# Nanobody substitutions against a bacterial glutaredoxin

The target is a bacterial glutaredoxin: MQVLSYGTSWCAQTQLLRRLLDRLGVPYRYVDLETHPEVHPTLRFLTGGRLSHPVVYVGGEVLVEPTPAELERALWRRGYLWW

The starting nanobody, numbered sequentially along the chain: EVQLVESGGGLVQPGGSLRLSCAASGFTVSSYWMSWVRQAPGKGLEWVSYINAGDGTTNYADSVKGRFTISRDNSKNTLYLQMNSLRAEDTASYYCARLEEDDPLHLVWGQGTLVTVSS

The two are predicted to dock like this:
Amino acid sequence: MQVLSYGTSWCAQTQLLRRLLDRLGVPYRYVDLETHPEVHPTLRFLTGGRLSHPVVYVGGEVLVEPTPAELERALWRRGYLWW
Amino acid sequence: EVQLVESGGGLVQPGGSLRLSCAASGFTVSSYWMSWVRQAPGKGLEWVSYINAGDGTTNYADSVKGRFTISRDNSKNTLYLQMNSLRAEDTASYYCARLEEDDPLHLVWGQGTLVTVSS
């Protein structure tokens, strides 16, 4: 099971979500969309035809432009948090 | 082993209805983002609909909104696509898809089921 964070270095929401994952101690991989254009087609499928970001993949669940609270709830729901 | 087996395709007249099924094995359907995609003859892939893991949020391509409904039956580990008010433009092979576990930007596909809408 894997957590992936998709976004750009200049997107404040992307970096906010990354800092949340760091604070929670959740291992994840960051994929920068400006340096990885090969992921754009699949990301368009995941987001309903738009290249929306940030996107966080949480062990089978796809979150499109989540708030920090939504990401934290998904991490709980998917079993990534201590409690 | 992960397997997806689509069924329910066939020949149908315009305005008709079909329900496609995707029997899944090797994983629990409700634990993954799942999707229907289609490919018309000589065309590229077009996403049709998805249902997310967790809360089961659904989304649809504009071309099918109001006519198609994605659903899942967890007791049967099966994904469905109810297709109503079919049009000639809906003629395609329909595939059930899941994200790969080890590479979540790649999809696992079934073999597809052909839907032909023709008078």

All structures and outcomes here come from computation, not experiment.

## CDR3 and the start of CDR1

Round 1, E100G+D102Q, scores below the starting design, which remains the reference. These acidic CDR3 residues only graze target Y57 and Q2, respectively, and the variant cannot be placed reliably. Such light contacts do not explain the decline.

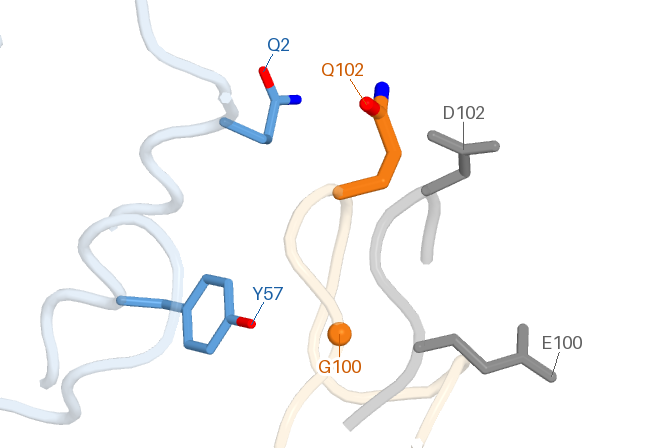
E100G and D102Q near target Q2 and Y57, with old side chains gray, new ones orange and target residues blue. Only one of the repeated predictions is pictured each time, with dashes for its possible hydrogen bonds; only those that persist from model to model count as bonds in the text.

In round 2, S31N in CDR1 is predicted to be harmless but no improvement, and is not kept. Either residue hydrogen-bonds to target R78 through its backbone, which probably makes the side chain secondary. Binder W109 gains contact with target F45, without evident benefit.

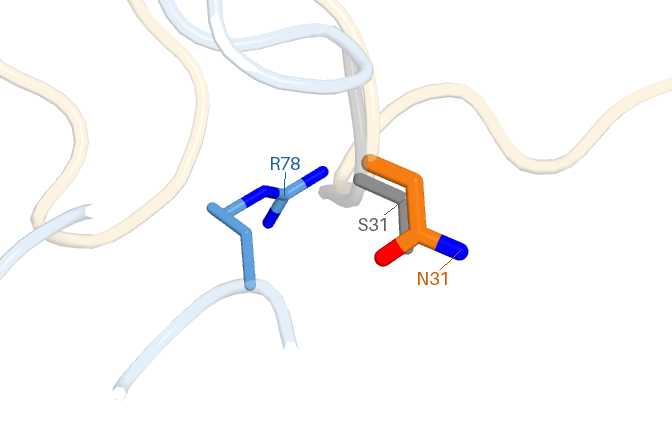
S31N beside target R78.

Round 3, L99I+P104L in CDR3, is strongly disfavored by the calculation. In the reference, L99 rests against target L46 and Y57, and P104 against target L4 and Y57. The variant has no dependable binding mode. Both substitutions stay hydrophobic, so shape may be the problem, though neither can be singled out.

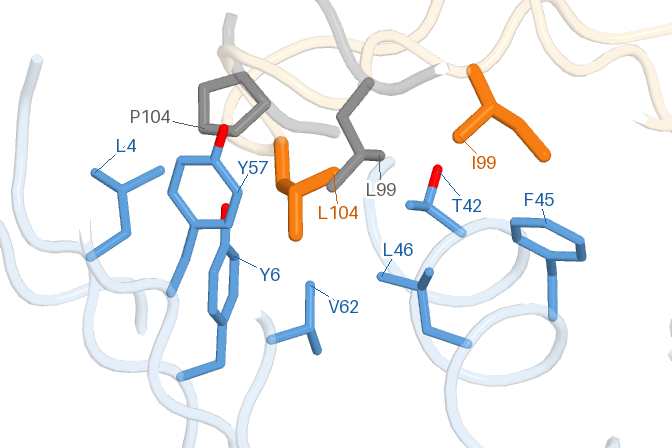
L99I and P104L with target L4, L46 and Y57.

Round 4 tests L107G, which is predicted to be very harmful. This CDR3 leucine lies against F45 on a target helix, and without it the complex cannot be modelled with confidence. Glycine removes hydrophobic cover from that ring and may also loosen the loop.

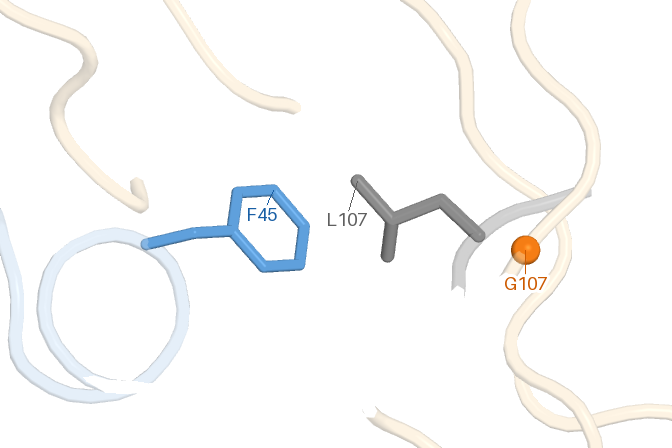
L107G next to target F45.

## CDR1, CDR2 and the surface around target F45

Round 5, Y32M+W33Y+Y50F, scores above the reference and replaces it. M32 in CDR1 still touches target G60, and F50 in CDR2 still touches target G48. Y33 keeps the tryptophan's contacts with target F45, L46 and V62 and its backbone bond to target G60, while adding hydrogen bonding to the backbone of target F45 and L46.

Binder S35 and A97 now meet target F45, whereas binder W47 leaves it and L99 leaves target L46. The tyrosine hydroxyl is a plausible source of the gain, but it is not tested alone.

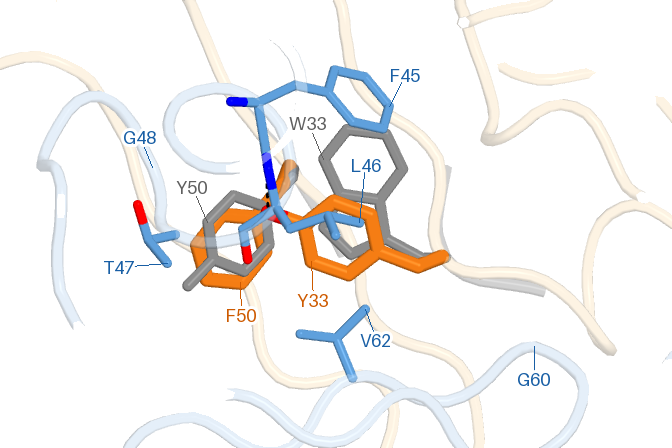
W33Y and Y50F with target F45, L46, G48, G60 and V62.

The calculation disfavors round 6, A53D. The CDR2 alanine sits against target E61; aspartate instead forms a salt bridge with target R78, and binder P104 picks up target V31. Placing a carboxylate near the acidic E61 may cost more than the bridge returns.

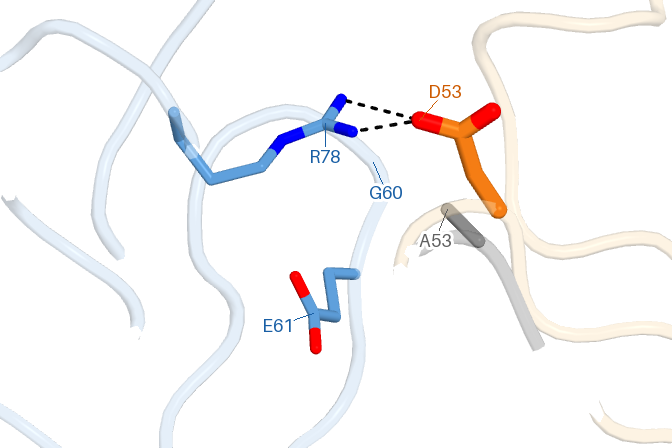
A53D with target G60, E61 and R78.

Round 7, G54I+L107Q, is expected to be a much weaker binder, and its placement is uncertain. G54 in CDR2 only brushes target E61, R77 and R78, while L107 covers target F45. A polar glutamine probably suits that ring poorly, and isoleucine may strain the CDR2 turn.

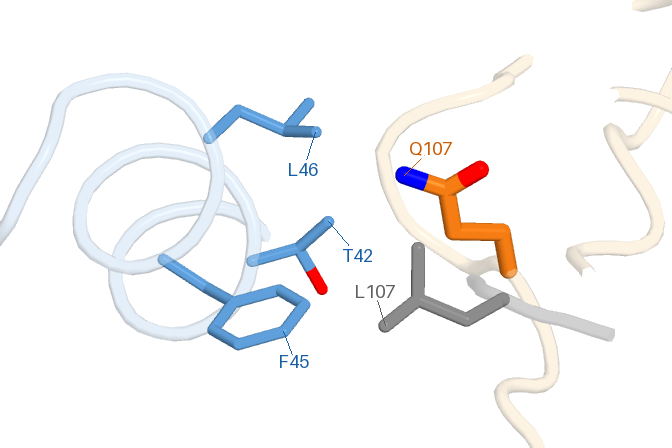
L107Q with target T42, F45 and L46.

In round 8, R98N+E101S+L107F in CDR3 scores far below the reference. F107 reaches target T42 and L46 as well as F45, but binder Y33 loses F45. N98 and S101 make no lasting contact, where R98 skimmed target F45 and E101 met target M1. The larger ring may disturb its neighbors' fit, although the other losses could also matter.

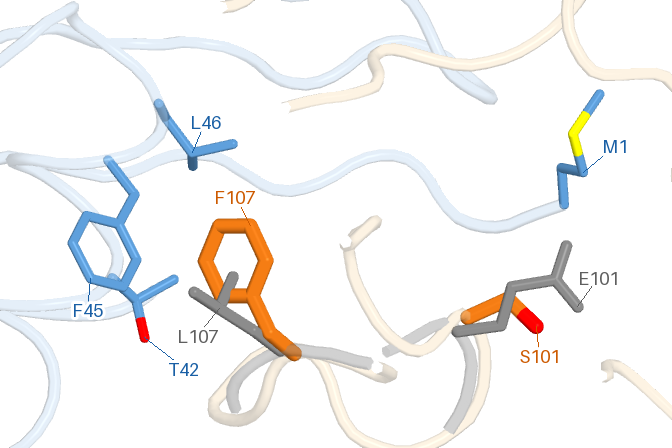
E101S and L107F with target M1, T42, F45 and L46.

Round 9, Y33I+L105I+L107K, is predicted to be very harmful, yielding no trustworthy complex. It removes Y33's ring and hydroxyl, reshapes L105 where it meets target E38 and V39, and replaces the leucine at target F45 with a charged residue. Any of these could be responsible.

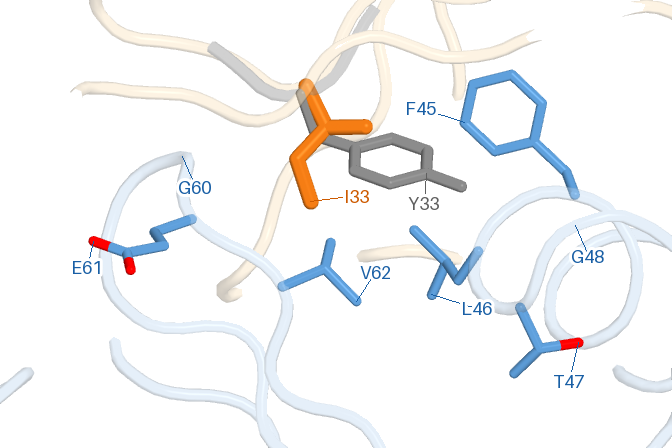
Y33I, overlaid on the earlier design's pose, with target F45, L46, G60 and V62.

Round 10, F50L+A53S, scores below the reference. L50 scarcely reaches target G48, which the phenylalanine lay against. S53 trades contact with target E61 for a hydrogen bond to the target G60 backbone, and binder N52 no longer nestles against target V62. The new bond apparently fails to offset the looser fit.

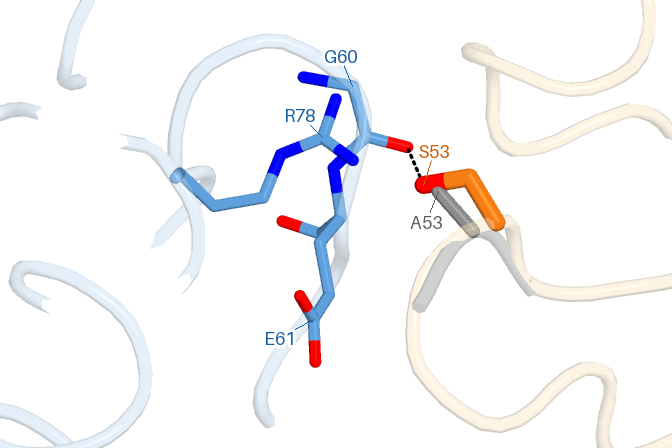
A53S with target G60, E61 and R78.

## CDR3 between the target's sheet and helix

Round 11, P104A, is predicted to be helpful and becomes the reference. Alanine retains the proline's contact with target L4 and its backbone hydrogen bond to target Y6, but gives up target R29. The contacts do not explain the gain; removing the proline ring may let the loop settle better against these strands.

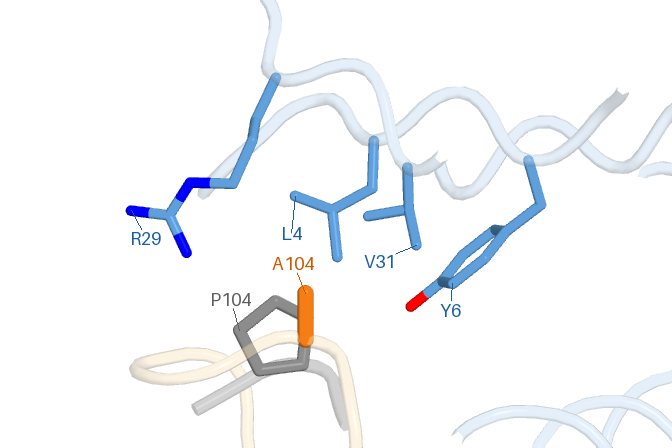
P104A with target L4, Y6, R29 and V31.

Round 12, F50Y+L105Y, is favored by the calculation and carried forward. Position 50 returns to tyrosine, still against target G48. Y105 keeps the leucine's contact with target V39 and backbone bond to target T42, and extends to target V31 and E38.

The backbone of binder D103 now bonds to target Q2 and A104 leans on target Y6, while E101 lets go of target Y57. The broad ring at 105 plausibly fills the space between strand and helix, though its effect is not separated from that of F50Y.

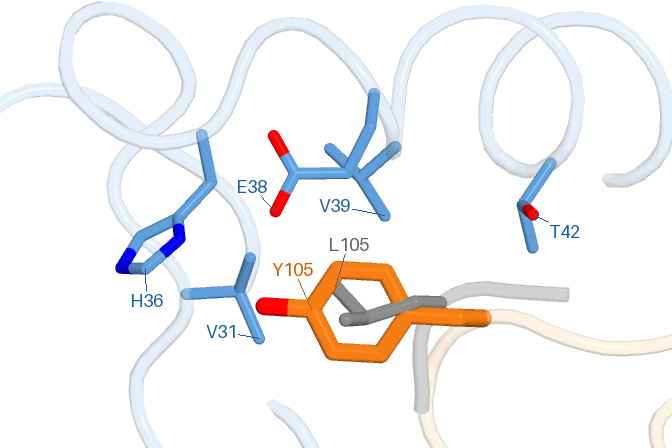
L105Y with target V31, E38, V39 and T42.

## The target's G60–V62 edge and F45 helix

With round 13, S31T+Y33F+N52G, the design is expected to be a far weaker binder. T31 keeps the backbone bond to target R78. F33 preserves the ring contacts but loses hydrogen bonding to the backbone of target F45 and L46, and G52 loses both the asparagine's bond to the target V62 backbone and its contact there.

Binder D103 also releases target Q2. These losses seem to outweigh the bonds gained from binder E101 to target Y57 and from Y105 to target H36.

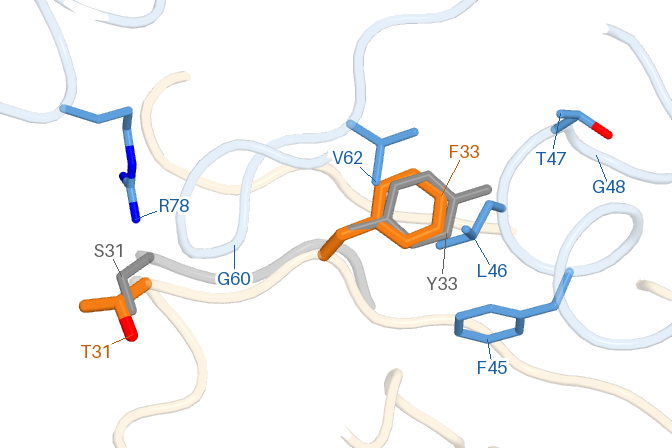
S31T and Y33F with target F45, L46, G60 and R78.

Round 14, L107W, scores far below the reference. Tryptophan still touches target F45, while binder Y105 gains a bond to target H36 and D103 loses its bond to target Q2. The bulky indole may displace CDR3. Since glycine also fares badly alone, position 107 appears to need an intermediate size.

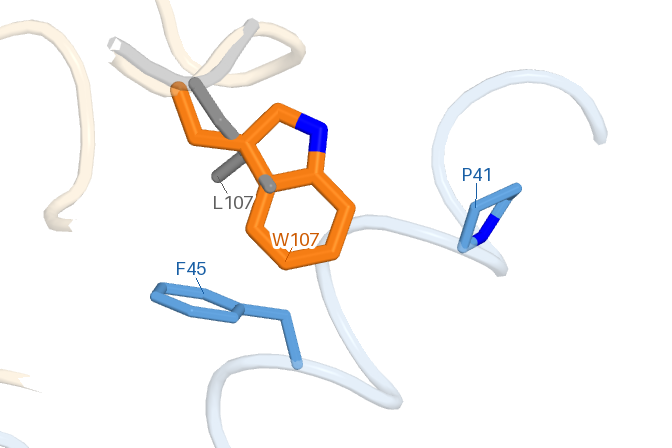
L107W with target P41 and F45.

The calculation strongly disfavors round 15, N52I+G54H+D102N, and finds no reliable arrangement for it. Isoleucine cannot make N52's side-chain hydrogen bond to the target V62 backbone, a plausible cause. G54 only skirts target E61 and R78, and D102 target Q2 and R29, but both could matter for loop shape.

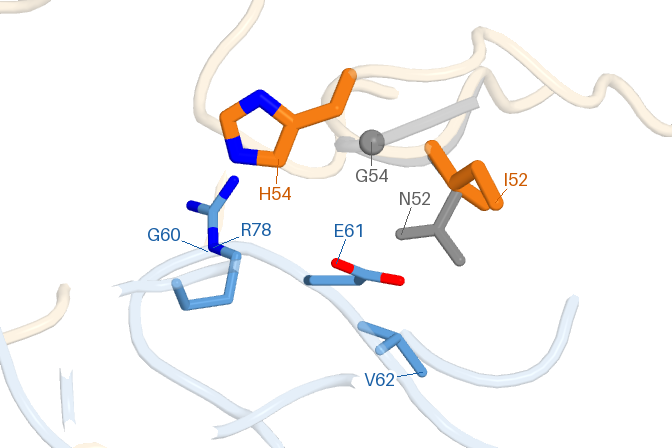
N52I and G54H, overlaid on the earlier design's pose, with target G60, E61, V62 and R78.

Round 16, N59K+L107G, is predicted to be very harmful. Neither residue at CDR2 position 59 engages the target consistently. G107 hardly reaches target T42 and F45, binder S35 and A97 lose F45, and N52 loosens from target V62. Bonds gained from binder E101 to target Y57 and D102 to target R29 do not compensate. Round 4 suggests that L107G is enough to explain the result.

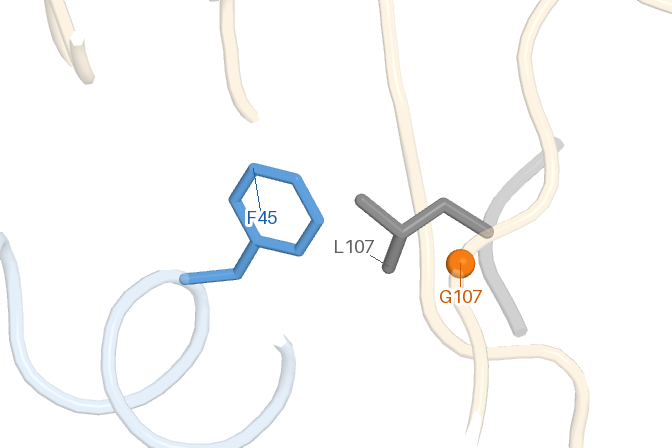
L107G beside target F45.

Round 17, Y33L+L99P, falls far below the reference in score. L33 keeps target V62 and the backbone bond to target G60, but loses all contact with target F45 and L46. P99 adds target L46 to Y57, and among other shifts binder V37 replaces S35 at target F45. Leucine probably cannot span the patch as tyrosine does, and proline may also distort CDR3.

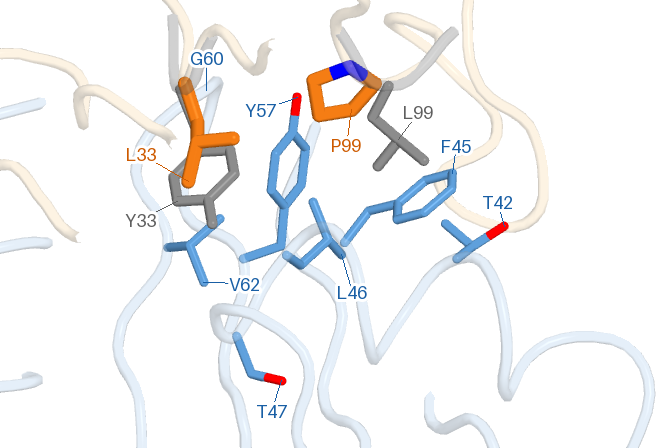
Y33L and L99P with target F45, L46, Y57, G60 and V62.

Round 18, N52Y+D103L+L107F, is expected to be a much weaker binder, with no well-defined placement. It alters the residues that bond to target V62 and Q2 and enlarges the one at target F45. Crowding is plausible, but the effects cannot be separated.

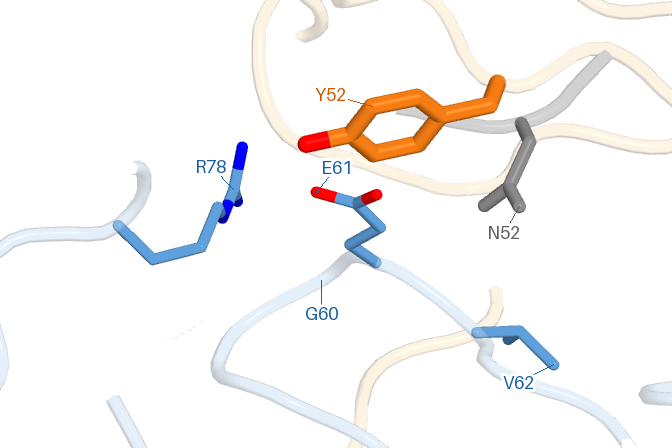
N52Y, overlaid on the earlier design's pose, with target G60, E61, V62 and R78.

## What the target asks of a binder

The best design is the reference from round 12, carrying Y32M+W33Y+P104A+L105Y. It scores far above the start, with a moderately confident predicted interface.

Its sequence is: EVQLVESGGGLVQPGGSLRLSCAASGFTVSSMYMSWVRQAPGKGLEWVSYINAGDGTTNYADSVKGRFTISRDNSKNTLYLQMNSLRAEDTASYYCARLEEDDAYHLVWGQGTLVTVSS

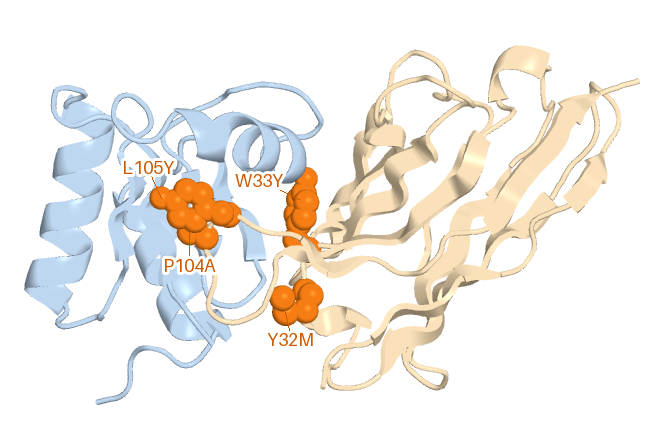
The final complex, with the target pale blue, the binder pale orange and side chains that differ from the start as orange spheres.

The predictions favor a close fit around target F45 and L46. At binder position 33, tyrosine offers both a ring for this hydrophobic patch and a hydroxyl for its backbone. At 107 they favor leucine: every variant with a smaller, aromatic, polar or charged replacement scores far lower.

Along target G60–V62, the favored designs keep the backbone bond from position 33, a hydrogen-bonding asparagine at 52 and a small, nonpolar alanine at 53. An aromatic residue at 50 covers target G48. In CDR3, they have leucine at 99 against target Y57, alanine at 104 against target L4 and Y6, and tyrosine at 105 across target V31, E38 and V39. Most of these preferences are inferred from combined substitutions, and are less certain than those at 53, 104 and 107.

The predictions argue against aspartate at 53, bulky replacements at 52 or 54, and trading the fit around target F45 for extra polar contacts at the rim.